Variants of a minibinder against deazaflavin-dependent nitroreductase

The target is the deazaflavin-dependent nitroreductase of Mycobacterium tuberculosis.

Target sequence: MPKSPPRFLNSPLSDFFIKWMSRINTWMYRRNDGEGLGGTFQKIPVALLTTTGRKTGQPRVNPLYFLRDGGRVIVAASKGGAEKNPMWYLNLKANPKVQVQIKKEVLDLTARDATDEERAEYWPQLVTMYPSYQDYQSWTDRTIPIVVCEP

Starting binder sequence: MALPVSKEVLLEILKGFKADAPAIAAKASPEDVVELEEFLEEFESKVKNGEIKDPRDLMEFIQEGMKRLMRVANGGKVYPFSIEMFNDED

Computed backbone of the complex, before any changes:
């Protein structure tokens, strides 16, 4: 049975709090090229995804968990199982040119949705990396997008 | 070295928490509410006194605040949260 989402997750208060956590993590990441506390979250390595804000045209930076597959970087638009896709996903749908930073490596990539076959391949790997993705998917009616960023 | 957010912004965030806490706490145990309130008082005190100097300390306080807020909002349960929950606004 799918669980109901946590009450906190879908409140304006959580959105405000979430904004500042992301800004602080990004700031910490950039001070040491991801070699310190900002380079992992709960012991899982983090990448910085930069998208172009679809309303402002400004760069928007988000820390995310990620997979690497050859030259590809794979991310999930989970937003912790929230009802709406994260804004960075909407940004990359409007402008698929993205930058991904992993430690000192900075990659200029093109983002797209995974195909059904790619989803079948990547979703189990994402869940192995972070098992709570299963909980997140159960909390929302949307299919959490998997984004493939490739050269 | 300065924090990436001002003392004034931190105090405004804490004020918002205090204003919203009663509405969130409808099903919370008294113990969880007291722990959240004590945490918020400690955090506010440290912010006012300039005792939060290191971004790591700030991150730890925010993460602890999230856990306590979840306990209050969800009847004692802390659900898993990930860095992806911390998205920028548009």
């Amino acid at each position: 049975m799918p669980k109901s989402p946590p009450r906190f997750l879908n409140s304006p208060l959580s959105d405000f709090f979430i904004k500042w956590m992301s800004r602080i993590n990004t700031w910490m990441y950039r001070r040491n090229d991801g070699e310190g506390l900002g380079g992992t979250f709960q012991k899982i390595p983090v990448a910085l995804l930069t998208t172009t804000g679809r309303k402002t045209g400004q760069p928007r930076v988000n820390p995310l968990y990620f997979l690497r597959d050859g030259g590809r970087v794979i991310v999930a638009a989970s937003k912790g199982g929230a009802e709406k896709n994260p804004m960075w996903y909407l940004n990359l749908k409007a402008n698929p040119k993205v930058q991904v930073q992993i430690k000192k490596e900075v990659l200029d990539l093109t983002a797209r949705d995974a195909t059904d076959e790619e989803r079948a391949e990547y979703w189990p790997q994402l869940v192995t990396m972070y098992p709570s993705y299963q909980d997140y998917q159960s909390w929302t009616d949307r299919t959490i997008p998997i984004v493939v960023c490739e050269p | 070295m300065a924090l990436p957010v001002s003392k004034e912004v931190l105090l405004e965030i804490l004020k918002g928490f205090k204003a919203d806490a009663p509405a969130i706490a409808a099903k919370a145990s008294p113990e969880d509410v007291v722990e959240l309130e004590e945490f918020l008082e400690e955090f506010e005190s440290k912010v006012k006194n300039g005792e939060i100097k290191d971004p790591r300390d700030l991150m730890e306080f925010i993460q602890e605040g999230m856990k306590r807020l979840m306990r209050v909002a969800n009847g004692g349960k802390v659900y898993p949260f990930s860095i992806e929950m911390f998205n920028d606004e548009d």

All structures and outcomes here are computed predictions, untested by experiment.

Candidate 1. The binder receives p.Ile24Trp in helix 1 and p.Pro80Asn in its C-terminal loop. The starting design, the first incumbent, cannot be placed reliably on the target, so neither old residue has assignable contacts. The model returns essentially unaltered binding. The placement stays uncertain, and both mutations are dropped.

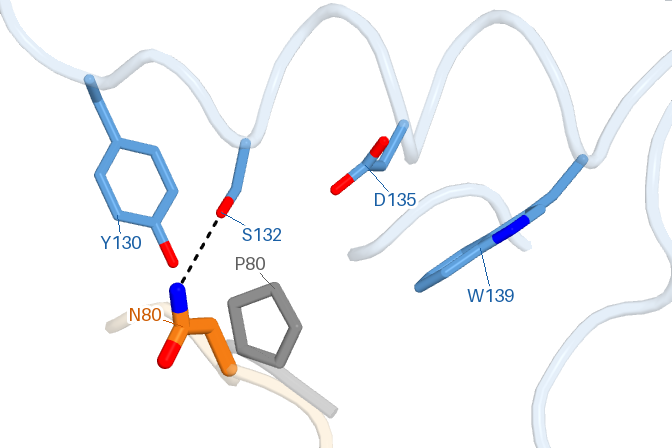
Binder p.Pro80Asn near target Tyr130, Ser132, Asp135 and Trp139, with the old side chain gray, the new one orange and target residues blue. The close-ups each come from a single predicted structure, whose polar contacts are dashed; a bond that most other predictions lack is treated as absent in the text.

Candidate 2. Mutations p.Pro4Ile and p.Asp88Ile put branched hydrocarbon into loops at either end of the binder, at positions with no established partners. The predicted interface is plausibly as poor as before. No definite binding mode emerges, and the incumbent stands.

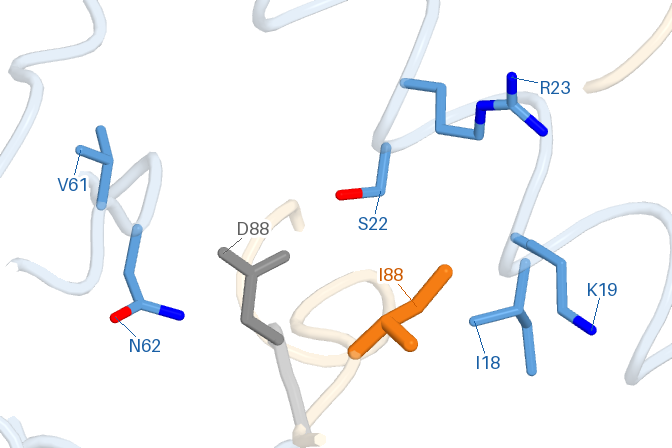
Binder p.Asp88Ile near target Lys19, Ser22, Arg23 and Asn62.

Candidate 3. Mutation p.Tyr79Ala removes a loop residue's aromatic ring, whose partners are likewise undefined. It should leave binding just as poor. With neither design reliably docked, this says little about the value of the ring.

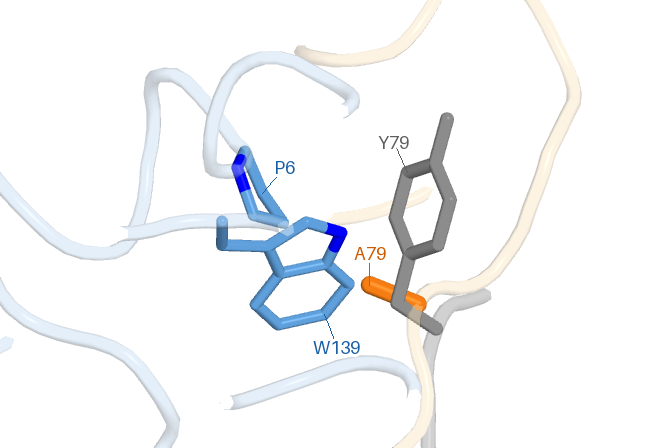
Binder p.Tyr79Ala near target Pro6 and Trp139.

Candidate 4. Mutation p.Asp32Glu lengthens an acid in helix 2, and p.Phe86Tyr adds a hydroxyl in the C-terminal loop; neither old residue has assignable contacts. This binder is predicted to bind far more avidly than the incumbent, and replaces it. Tyr86 rests against target Lys19 and Ser22, while Glu32 only grazes target Phe8 and Leu13. A more polar ring may suit the lysine and serine, but neither mutation is tested alone.

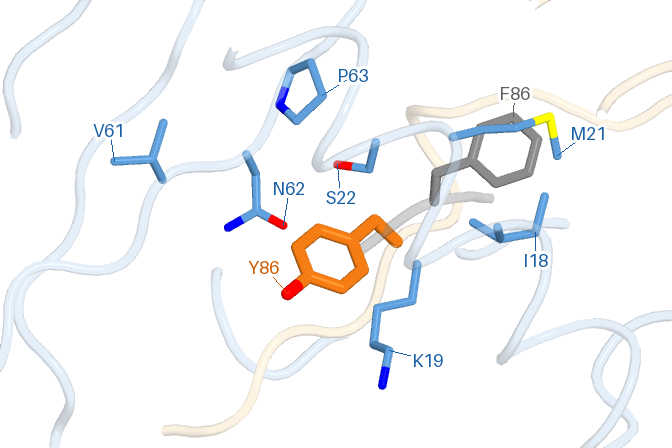
Binder p.Phe86Tyr near target Lys19, Ser22, Asn62 and Pro63.

Candidate 5. This candidate combines p.Tyr86His, beside target Lys19 and Ser22, with p.Asp90Gln. The terminal Asp90 lies along target Gly53 to Thr56, hydrogen bonding to the backbone of Arg54, Lys55 and Thr56. Compared with the incumbent, the binder shows a predicted loss of affinity. His86 keeps its neighbours and adds hydrogen bonds, whereas Gln90 still reaches target Arg54 and Lys55 but gives up their backbone and Thr56. Losing the carboxylate is a likely cause, though the histidine may contribute.

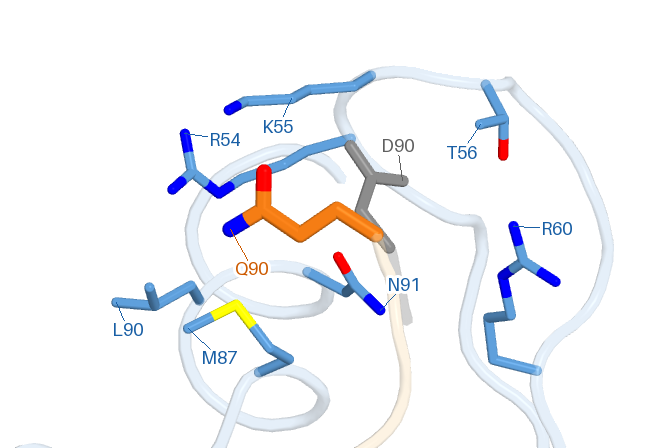
Binder p.Asp90Gln near target Arg54, Lys55, Thr56 and Arg60.

Candidate 6. Mutation p.Asn74Gly removes a loop amide that hydrogen bonds to the backbone of target Arg7. Modelled binding is about the same, and the incumbent stays. Gly74 makes no lasting contact, which suggests that the bond is dispensable.

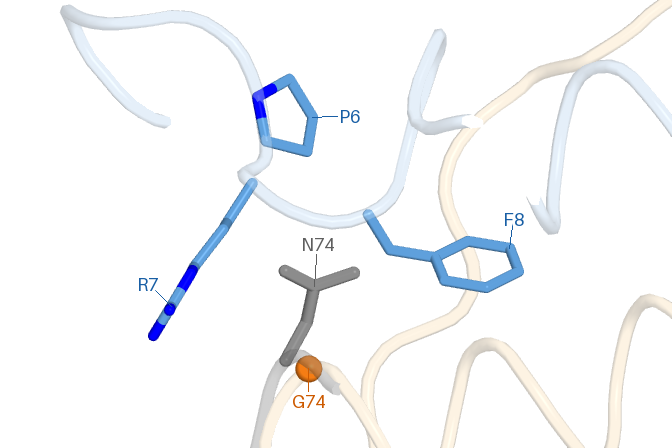
Binder p.Asn74Gly near target Pro6, Arg7 and Phe8.

Candidate 7. Mutation p.Asp90Glu keeps the charge but lengthens the side chain that engages the backbone of target Arg54 to Thr56. The modelled interface is probably less stable. Glu90 forms a salt bridge with target Arg60 and a hydrogen bond to Thr56, but no longer binds the backbone of that loop. Since glutamine also loses those bonds, the short reach of aspartate appears to matter.

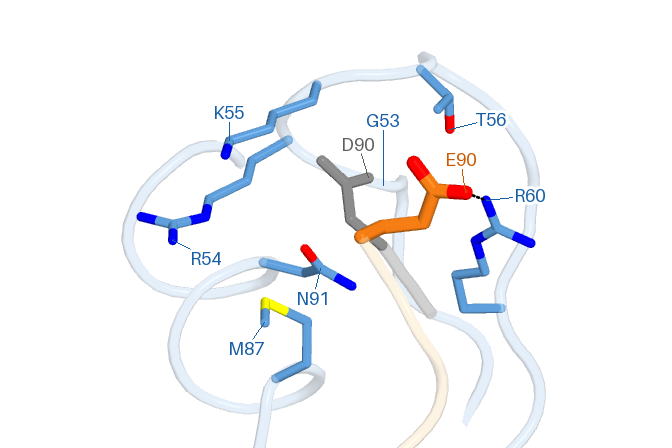
Binder p.Asp90Glu near target Arg54, Lys55, Thr56 and Arg60.

Candidate 8. Mutation p.Met1Gln alters an N-terminus with no steady partner, and p.Pro55Glu replaces a helix 3 residue lying against target Trp27 and Met28. Together they are expected to make binding tighter, and this candidate becomes the incumbent. Glu55 retains target Met28 and forms a salt bridge with Arg31, while Gln1 pairs backbone to backbone with target Leu37. The charge pair is an attractive explanation, but the two contributions cannot be separated.

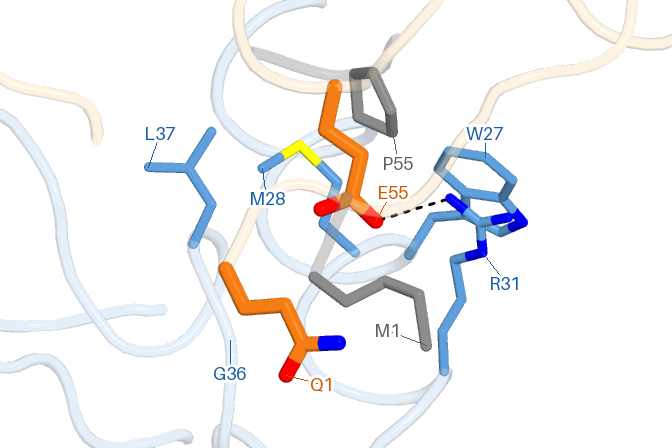
Binder p.Pro55Glu and p.Met1Gln near target Trp27, Met28, Arg31 and Leu37.

Candidate 9. Mutation p.Ile83Phe enlarges a loop residue seated among target Met21, Ser22, Asn25, Phe41 and Pro63. The binder is predicted to bind less avidly than the incumbent. Phe83 touches the same residues, while binder Glu32 and Leu36 lose target Leu13. The rigid ring may fit this pocket less well and disturb the seating of the helices.

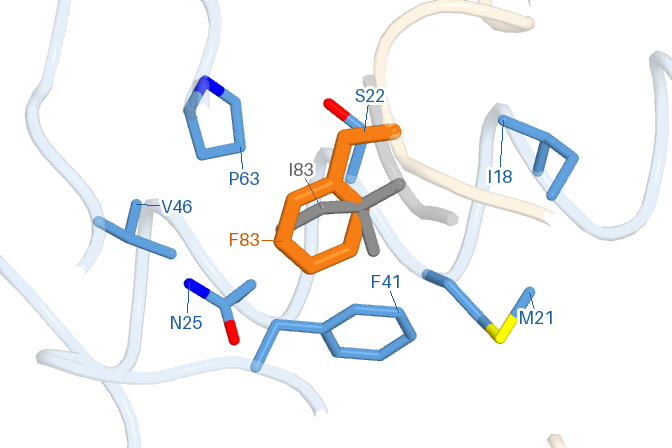
Binder p.Ile83Phe near target Met21, Ser22, Asn25, Phe41 and Pro63.

Candidate 10. Mutation p.Phe17Ile replaces a helix 1 ring touching target Phe16 and Trp20. Its companion, p.Glu84Leu, replaces a loop acid that lies against target Leu64 and Tyr65 and hydrogen bonds to Tyr133. Computed affinity falls relative to the incumbent. Both new residues keep the old neighbours, and Leu84 adds target Tyr130 but cannot make the hydrogen bond. That loss, or poorer packing without the ring, could be responsible.

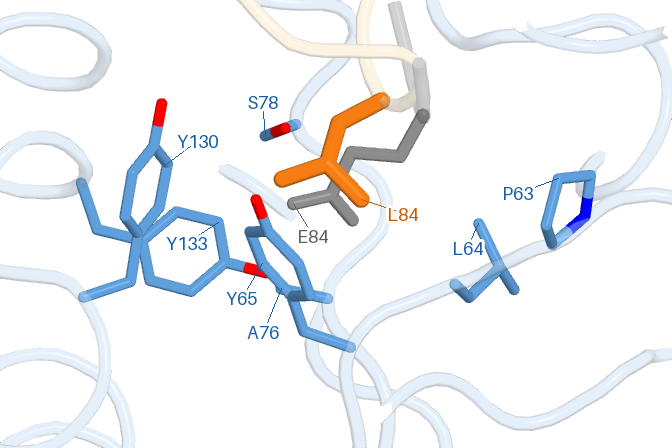
Binder p.Glu84Leu near target Leu64, Tyr65, Tyr130 and Tyr133.

Candidate 11. Mutation p.Met70Gln changes a helix 3 contact with target Phe8, and p.Ile83Leu reshapes the residue in the pocket around target Met21 and Phe41. The model gives roughly unaltered binding, and neither is kept. Both retain their partners. Set beside phenylalanine, leucine suggests that the pocket prefers a medium aliphatic group, whichever way it branches.

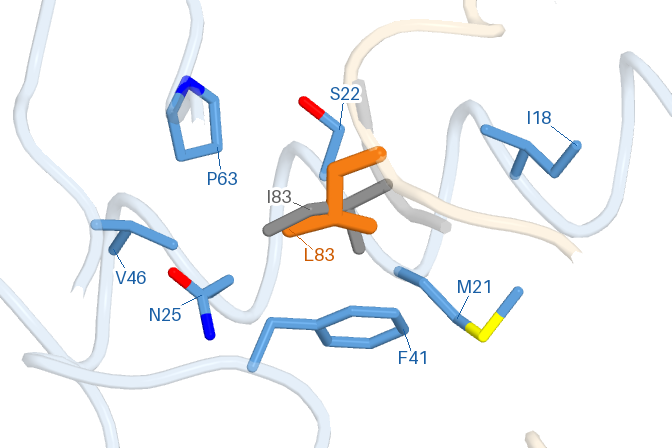
Binder p.Ile83Leu near target Met21, Ser22, Asn25, Phe41 and Pro63.

Candidate 12. Mutation p.Gln1Tyr changes the residue whose backbone pairs with that of target Leu37. The predicted interface is plausibly as stable as before, so Gln1 stays. Tyr1 preserves the pairing, hydrogen bonds to target Asn32 and touches Glu35 and Gly36. Extra contacts at a chain end may barely repay the cost of ordering it.

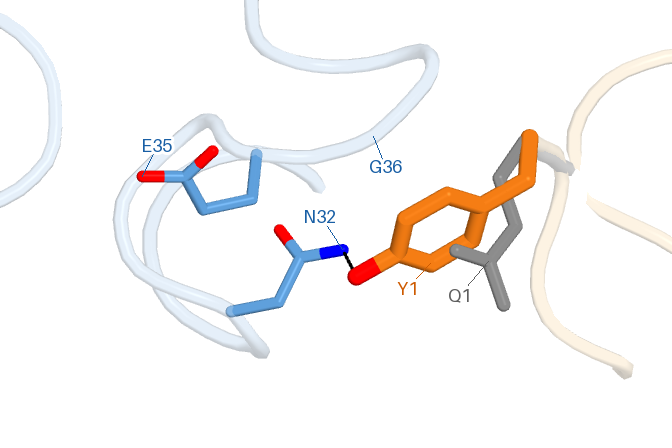
Binder p.Gln1Tyr near target Asn32, Glu35 and Gly36.

Candidate 13. The C-terminal loop receives p.Ser82Pro and p.Met85Phe. Ser82 touches target Phe41 and Tyr130 and hydrogen bonds to Tyr65; Met85 meets target Leu9, Ile18, Lys79 and Gly80. The pair is expected to weaken binding. Pro82 now lies against target Phe8 and Ile18, and Phe85 occupies the pocket formerly held by binder Ile83. The loop appears to slip out of register, though either mutation could drive the shift.

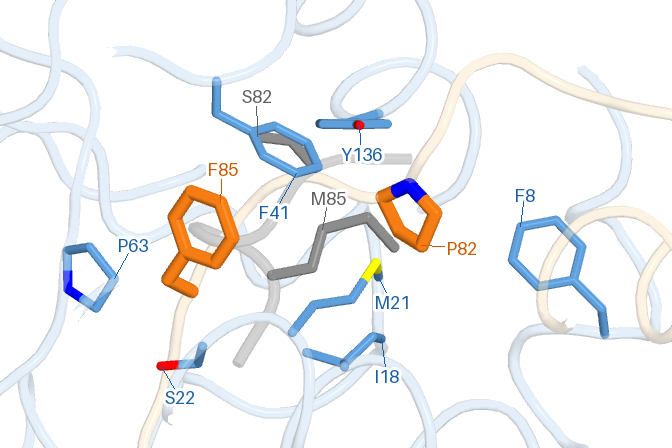
Binder p.Met85Phe and p.Ser82Pro near target Phe8, Ile18, Met21 and Phe41, with the old binder laid onto the new pose.

Candidate 14. Helix 3 receives p.Met59Gln and p.Gln63Val. Met59 contacts target Met21, Ile24, Met28 and Phe41, while Gln63 touches target Met21 and Phe41 and hydrogen bonds to Gln42. The binder is predicted to bind about as avidly as the incumbent, which stands. Gln59 now meets only target Leu37, and Val63 only target Phe41. The contacts do not readily explain why these losses cost so little.

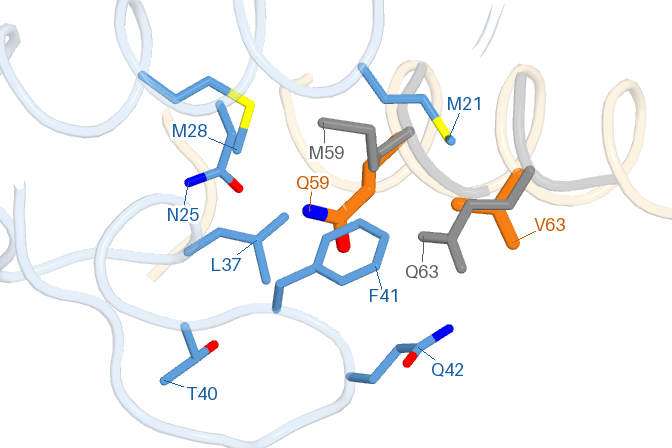
Binder p.Met59Gln and p.Gln63Val near target Met21, Leu37, Phe41 and Gln42.

Candidate 15. Mutation p.Gly16Ile adds bulk where helix 1 brushes target Trp20, and p.Phe39Tyr adds a hydroxyl where helix 2 meets target Phe17. The candidate shows a predicted loss of affinity against the incumbent. Ile16 settles against target Trp20 and Tyr39 keeps target Phe17, but helix 3 loses contacts, including that of binder Ile62 with target Phe17. Crowding by either larger residue, or a hydroxyl in nonpolar surroundings, may account for this.

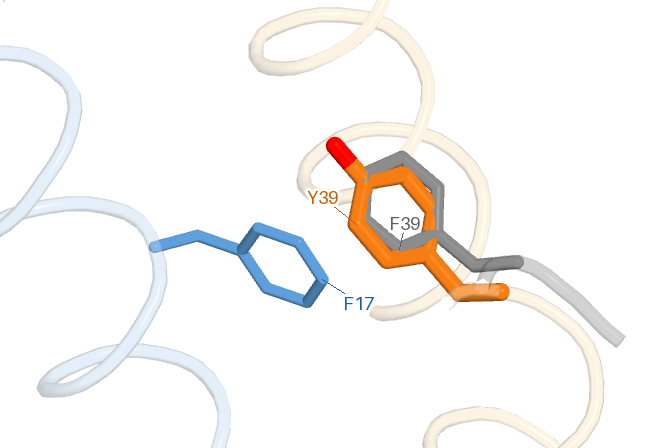
Binder p.Phe39Tyr near target Phe17.

Candidate 16. Mutation p.Ala73Leu extends a small helix 3 side chain that touches target Phe8. The model gives slightly improved binding, making this the incumbent. Leu73 stays on target Phe8, and its backbone hydrogen bonds to target Arg7. Fuller cover of the aromatic ring may supply the small gain.

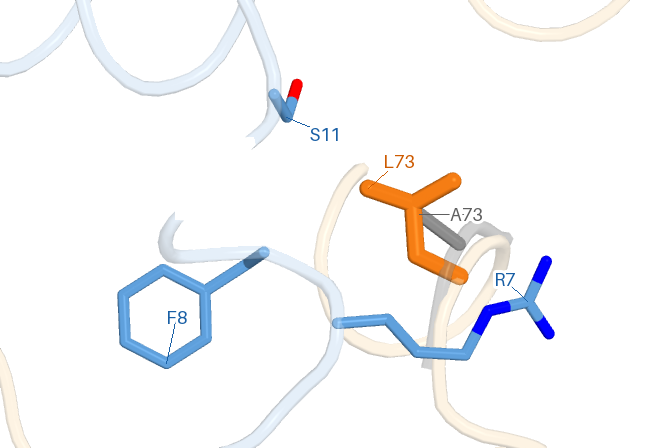
Binder p.Ala73Leu near target Arg7, Phe8 and Ser11.

Candidate 17. Mutation p.Met85Trp enlarges a loop residue now lying among target Phe8, Ile18, Lys79, Gly80 and Tyr136. The modelled interface is about as stable as before, and methionine is retained. Trp85 keeps all these partners and adds target Leu9, so the site seems to accept bulk without rewarding it.

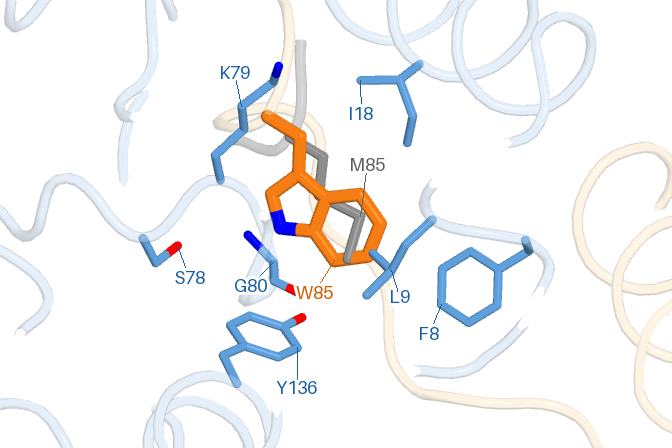
Binder p.Met85Trp near target Phe8, Leu9, Ile18, Lys79 and Tyr136.

Candidate 18. Mutation p.Val5Leu lengthens a loop residue on target Trp27, and p.Gln63Leu removes the helix 3 amide bonded to target Gln42. They should make little difference to predicted binding, and the incumbent remains. Leu5 keeps target Trp27, and Leu63 lies against target Met21 and Phe41 without the hydrogen bond. As with valine at position 63, that bond appears optional.

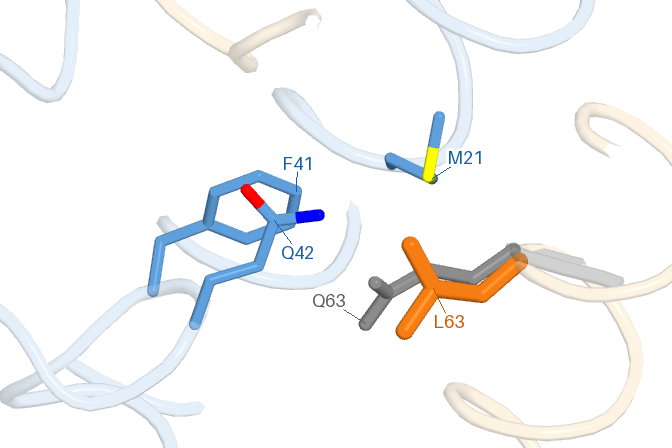
Binder p.Gln63Leu near target Met21, Phe41 and Gln42.

The best design overall is candidate 16, carrying p.Met1Gln, p.Asp32Glu, p.Pro55Glu, p.Ala73Leu and p.Phe86Tyr. It has a confidently modelled interface and is predicted to bind far better than the starting design.

Final binder sequence: QALPVSKEVLLEILKGFKADAPAIAAKASPEEVVELEEFLEEFESKVKNGEIKDERDLMEFIQEGMKRLMRVLNGGKVYPFSIEMYNDED

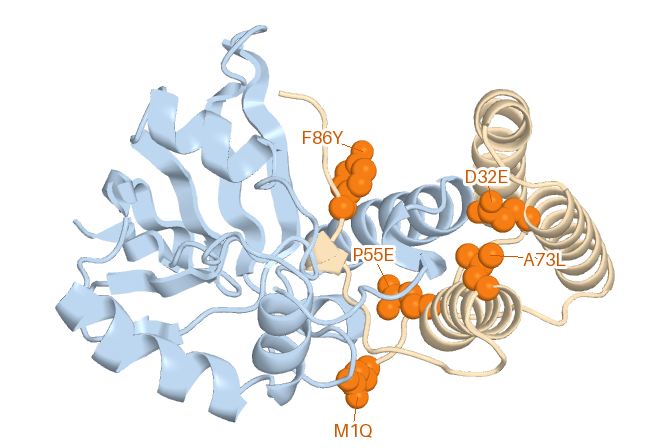
The whole final complex, with the target pale blue, the binder pale orange and side chains that differ from the start as orange spheres.

The predictions favor a binder that covers the target's hydrophobic helices and lays an extended loop beside them. Binder Phe17, Leu36, Phe39, Met66 and Leu69 provide nonpolar cover for target Leu13, Phe16, Phe17 and Trp20, and leucine at position 73 is slightly preferred to alanine against target Phe8. Around this patch, the favored pairs are Glu32 with Tyr86, which accompany the largest predicted gain, and Gln1 with Glu55, the latter matching the charge of target Arg31.

In the binder's loop, the predictions favor isoleucine or leucine at 83 and a short acid at 90 for the target loop from Gly53 to Thr56. Position 84 possibly needs a hydrogen bond acceptor for target Tyr133, while 85 takes methionine or tryptophan. The predictions disfavor phenylalanine at 83 and probably a longer side chain at 90. On the weaker evidence of paired mutations, they also argue against proline at 82 with phenylalanine at 85, isoleucine at 17 with leucine at 84, and isoleucine at 16 with tyrosine at 39.